The target is a DUF968 domain-containing protein from Dyadobacter: MPRIKPKRITDAGFLHFLRSLPCLCSGRMGQVTAHHLLDTGLRGMGLKSPDRYAIPLDWKIHDALHRAGDETMFLAGYGITDAMDIADQFYECYLNNDHETPYDYIMRRFL

The starting nanobody, numbered sequentially along its chain, is: QVQLQESGGGLVQAGGSLRLSCAASGNTDSINIMGWYRQAPGKEREFVAGIQEGSTYYADSVKGRFTISRDNAKNTVYLQMNSLKPEDTAVYYCAAETYYGGPLYWGQGTQVTVSS

All structures and binding effects here are computed estimates, untested by experiment.

What comes of changing the binder's N to D at position 32 and E to G at position 53? Computed binding goes up, and both edits enter the current lead. In CDR1, N32 only grazes the target's H36, whereas D32 hydrogen-bonds to it, a natural role for a carboxylate. In CDR2, glycine gives up a salt bridge to the target's R19. Either edit could account for the gain.

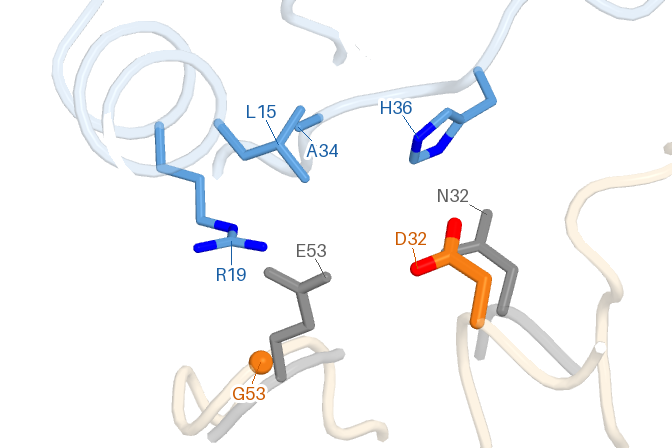
Edits N32D and E53G near target R19 and H36, with old side chains gray, new ones orange and target residues blue. These views use one predicted model apiece and draw its polar contacts as dashes; the text counts only contacts that most of the models share.

How about S to K at position 30, G to R at 53, Y to L at 100 and G to P at 102? This mutant is predicted to weaken binding greatly, and cannot be placed reliably on the target. The new positive charges may clash with the target's nearby K48 and R19, while CDR3 loses a tyrosine that rests against target residues G46 to K48.

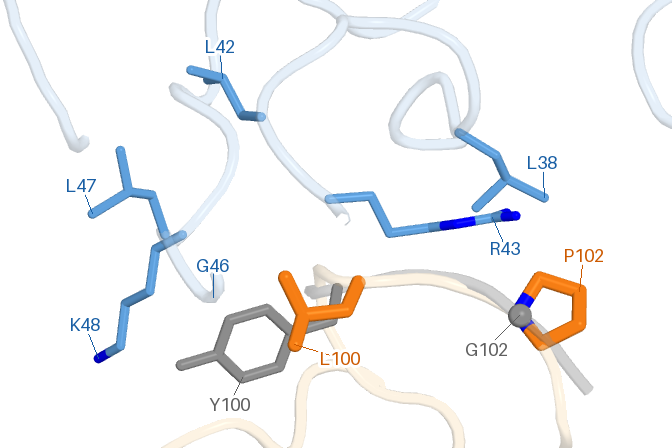
Edits Y100L and G102P with target L38, R43, G46, L47 and K48.

What if Y becomes R at position 57 and G becomes E at 102? Computed binding falls sharply, leaving no dependable pose. In the lead, CDR2's Y57 lies against the target's Q31, V32, T33 and W59 and hydrogen-bonds to the V32 backbone. Flexible, charged arginine may fit there poorly, though the glutamate could also contribute.

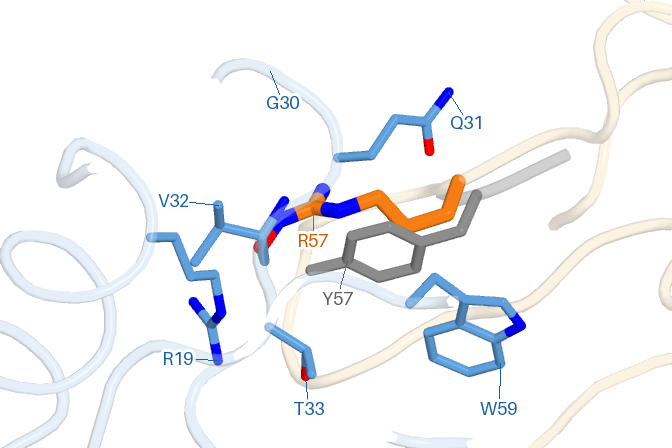
Edit Y57R with target Q31, V32, T33 and W59.

And Y to W at both positions 57 and 99? The pair is predicted to be strongly deleterious, with the binder's placement uncertain. The lead's Y99, in CDR3, touches the target's R8, H36 and K48 and hydrogen-bonds to R8 and the S49 backbone. Tryptophan keeps both positions aromatic, but adds bulk and lacks tyrosine's hydroxyl.

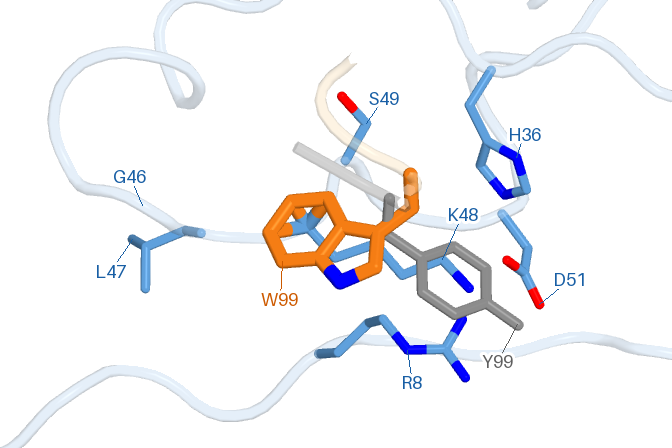
Edit Y99W with target R8, H36, K48 and S49.

What happens with Y to Q at position 58 and Y to W at 100? These edits are expected to hurt binding. Position 58 keeps its backbone hydrogen bond to the target's Q31. W100 still meets the target's G46 and K48 but loses L47, suggesting that the larger ring fits this loop less well.

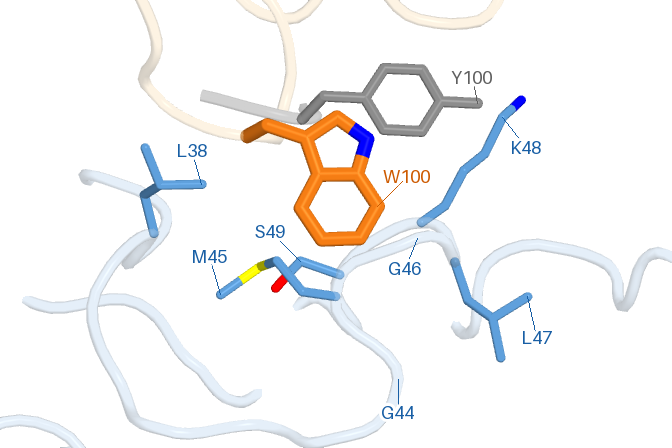
Edit Y100W with target G46, L47 and K48.

How does the binder fare with Y to R at position 99 and L to R at 104? The mutant is predicted to boost binding and becomes the current lead. R99 trades contacts with the target's R8, K48 and S49 for a salt bridge to D51, while still touching H36. R104 keeps leucine's contact with the target's H66 and adds a salt bridge to D63. The binder's E97 also settles against target H62. Pairing two acidic target residues with arginines plausibly explains the gain.

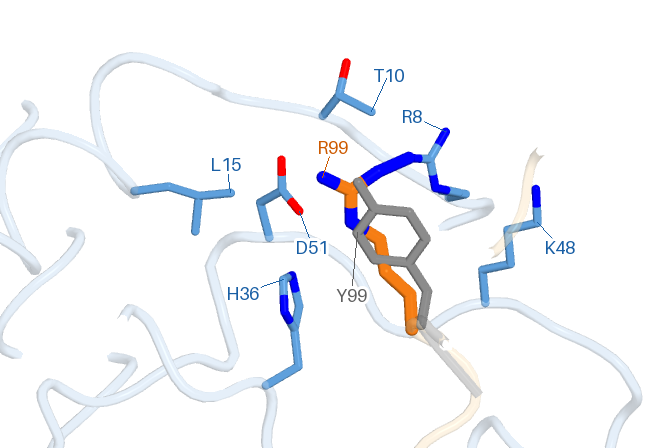
Edit Y99R with target R8, H36, K48 and D51.

What about I to P at position 33, S to T at 55, Y to M at 58 and R to H at 104? Computed binding drops steeply, and no convincing pose emerges. The lead's I33 sits against the target's W59 and H62, and its S55 hydrogen-bonds to target R19. Proline may distort CDR1, and the shorter, mostly neutral histidine is unlikely to keep the salt bridge to target D63.

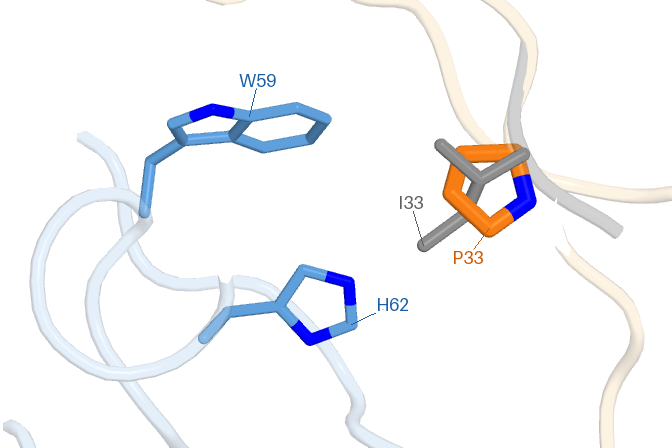
Edit I33P, overlaid on the lead's pose, with target W59 and H62.

What follows from S to D at position 30, Y to K at 58, T to L at 98 and P to T at 103? Together they are predicted to strengthen binding, and all four join the current lead. Where serine had no lasting contact, D30 forms a salt bridge with the target's K48. K58 retains the backbone bond to target Q31, and positions 98 and 103 make no sustained contact before or after. The charge pair is the likeliest explanation, though it is not tested alone.

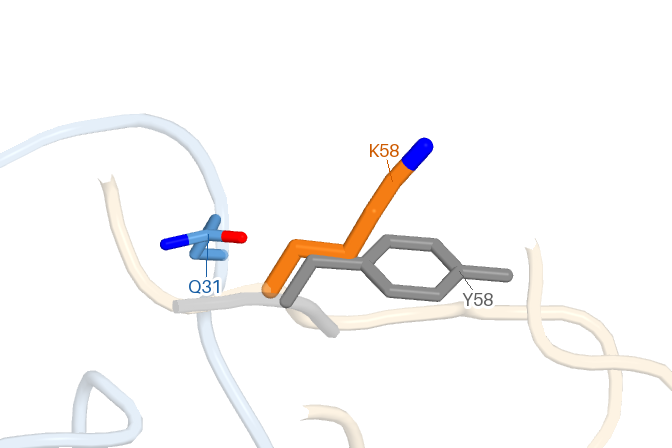
Edit Y58K with target Q31.

Where do S to A at position 55, Y to R at 57, Y to F at 100 and G to M at 101 take the design? They are predicted to diminish binding severely, with no trustworthy pose. Alanine lacks a hydroxyl for the target's R19, and arginine removes the ring beside target W59. Methionine also adds bulk where glycine skims target R43.

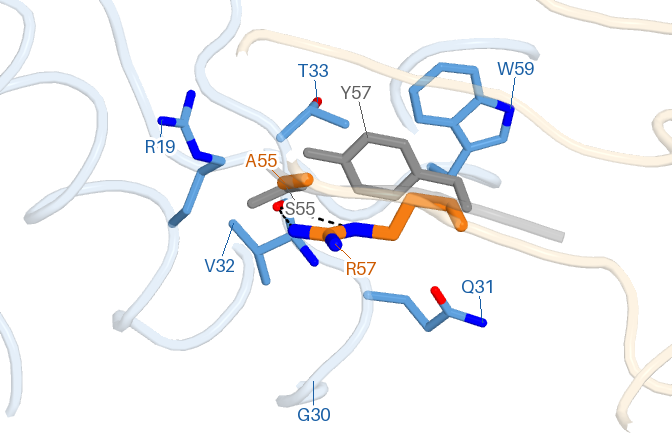
Edits Y57R and S55A with target R19, V32, T33 and W59.

What is the effect of D to N at position 30, G to R at 54, Y to L at 57 and K to V at 58? Computed binding goes far down, and the pose is unresolved. Neutral asparagine cannot form the salt bridge to target K48, arginine puts positive charge near target R19, and leucine has no hydroxyl for the target's V32 backbone. Any of these could matter.

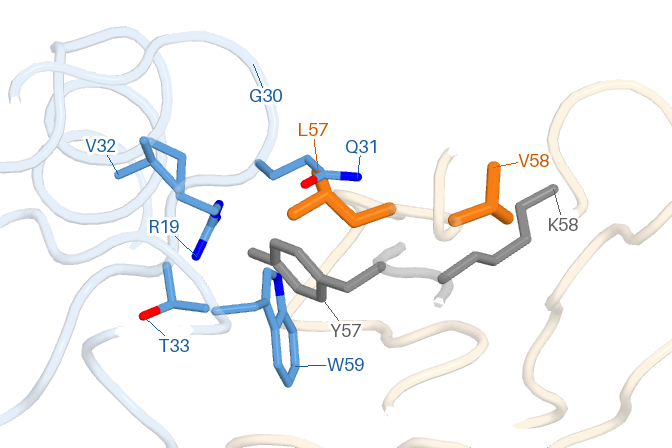
Edits Y57L and K58V with target R19, Q31, V32 and W59.

What do D to S at position 32 and Y to F at 100 do? They are predicted to weaken binding. S32 still hydrogen-bonds to the target's H36, F100 still rests on target K48, and the binder's I33 gains contact with target T33. The contacts leave this decline unexplained.

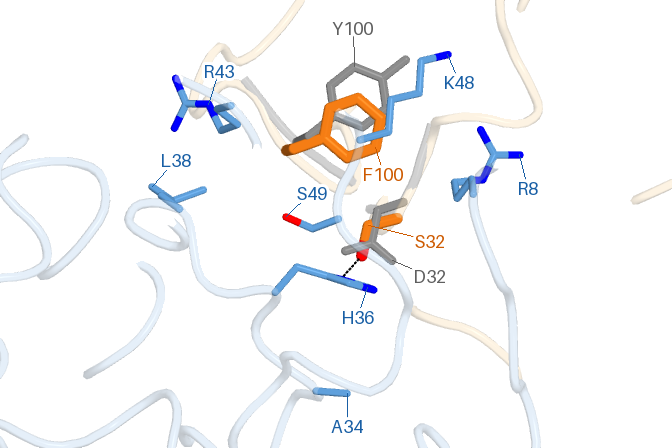
Edits Y100F and D32S with target H36 and K48.

Suppose Y becomes R at position 57 and R becomes E at 104? This is expected to hurt badly, and the binder finds no reliable placement. Besides losing the ring at 57, it swaps the partner of the target's D63 for a like charge, probably turning attraction into repulsion.

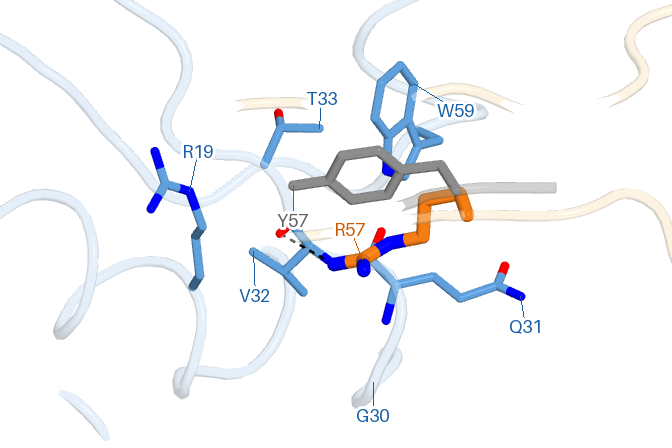
Edit Y57R with target Q31, V32, T33 and W59.

How do I to V at position 33, E to R at 97, Y to R at 100 and R to G at 104 play out? The combination is predicted to be highly deleterious, and its pose is uncertain. The lead's E97 hydrogen-bonds to the target's H62 and H66, a role arginine may fill poorly. Glycine cannot pair with target D63, and R100 brings positive charge toward target K48.

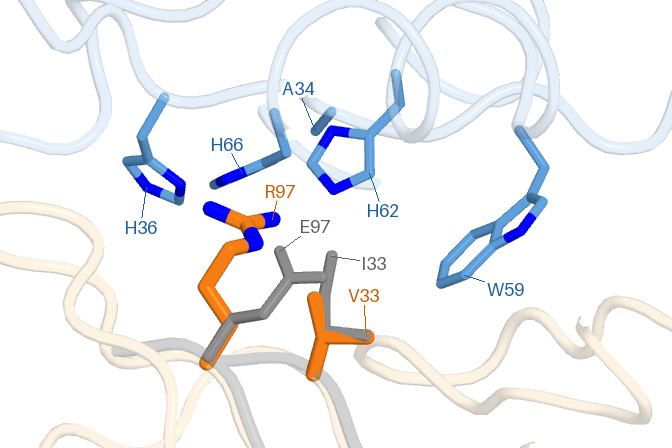
Edits E97R and I33V, overlaid on the lead's pose, with target W59, H62 and H66.

What about Y to L at position 57 with Y to F at 100? Computed binding goes down substantially. L57 keeps the target's Q31 and W59 but loses V32 and T33, including the hydrogen bond. Binder I33 loses target H62, and framework Y37 loses its bond to target D63. New contacts, including CDR3 backbone bonds to target R43 and H66, apparently do not compensate. The earlier pairing of F100 with S32 costs less, which points toward position 57.

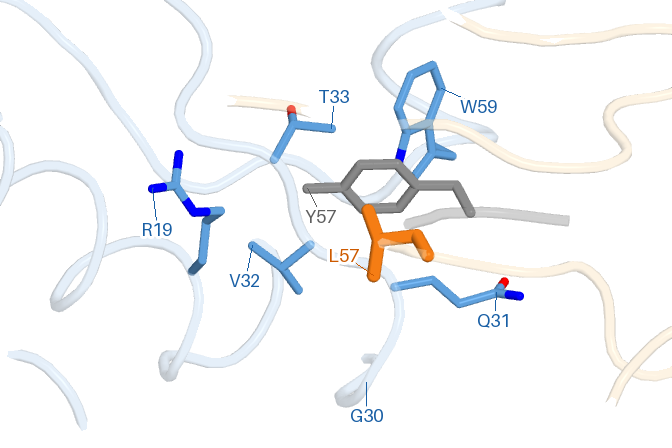
Edit Y57L with target Q31, V32, T33 and W59.

And Y to W at position 57, R to Y at 99, Y to Q at 100 and G to L at 102? The mutant is predicted to diminish binding. W57 keeps its bond to the target's V32 backbone, but both it and binder I33 lose target W59. Y99 exchanges the salt bridge to target D51 for a hydrogen bond to R8. These losses seem to outweigh Q100's new bond to the target's L47 backbone and L102's contacts with target L38, H66 and G69.

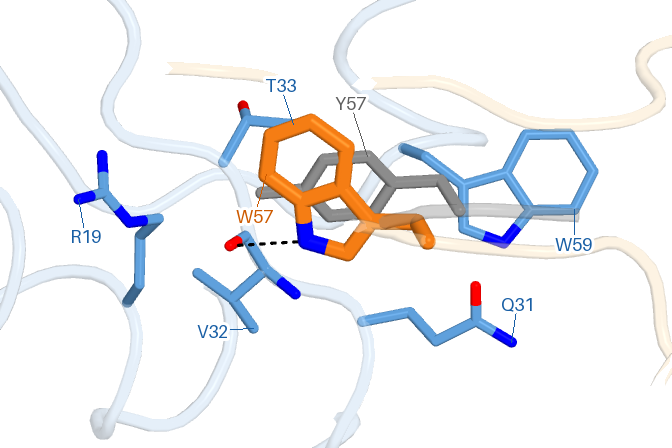
Edit Y57W with target Q31, V32, T33 and W59.

What results from D to Y at position 30 and G to F at 53? The edits are predicted to weaken binding considerably. Y30 leans on the target's K48 but gives up the salt bridge, while F53, like glycine, only brushes target R19. The lost charge pair may be responsible, as may lost flexibility in CDR2.

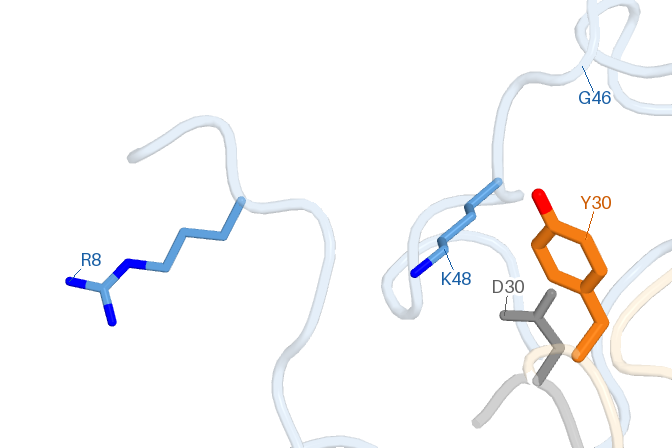
Edit D30Y with target R8, G46 and K48.

The best design overall carries D30, D32, G53, K58, L98, R99, T103 and R104. Its predicted binding is far better than the start's, with moderate confidence in the modeled interface: QVQLQESGGGLVQAGGSLRLSCAASGNTDDIDIMGWYRQAPGKEREFVAGIQGGSTYKADSVKGRFTISRDNAKNTVYLQMNSLKPEDTAVYYCAAELRYGGTRYWGQGTQVTVSS

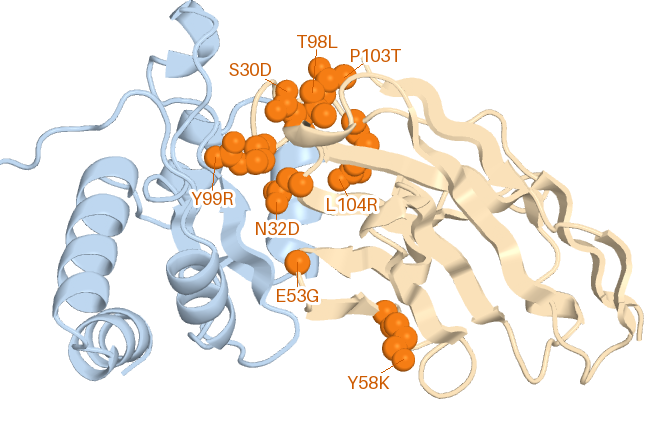
The final complex, with the target pale blue, the binder pale orange and side chains that differ from the start as orange spheres.

Against this target, the predictions favor tyrosine at binder position 57, spanning the target's Q31 to T33 and W59 and bonding to the V32 backbone. Binder I33 and F47 add hydrophobic contact with that tryptophan, and Y100 covers target K48. Around these, the predictions favor matched charges: aspartate at 30 for the target's K48, and arginines at 99 and 104 for its D51 and D63. Binder D32 and E97 supply carboxylates to the target's histidines, Q52 and S55 hydrogen-bond to its R19, and Y37 to its D63. Position 58 binds through its backbone and appears more tolerant.

The predictions argue against replacing Y57 or Y100, even with another aromatic, as well as against bulk at 53, removing the charge pairs, or putting positive charge near the target's R19 and K48. Since every mutant combines edits, each of these preferences remains an inference.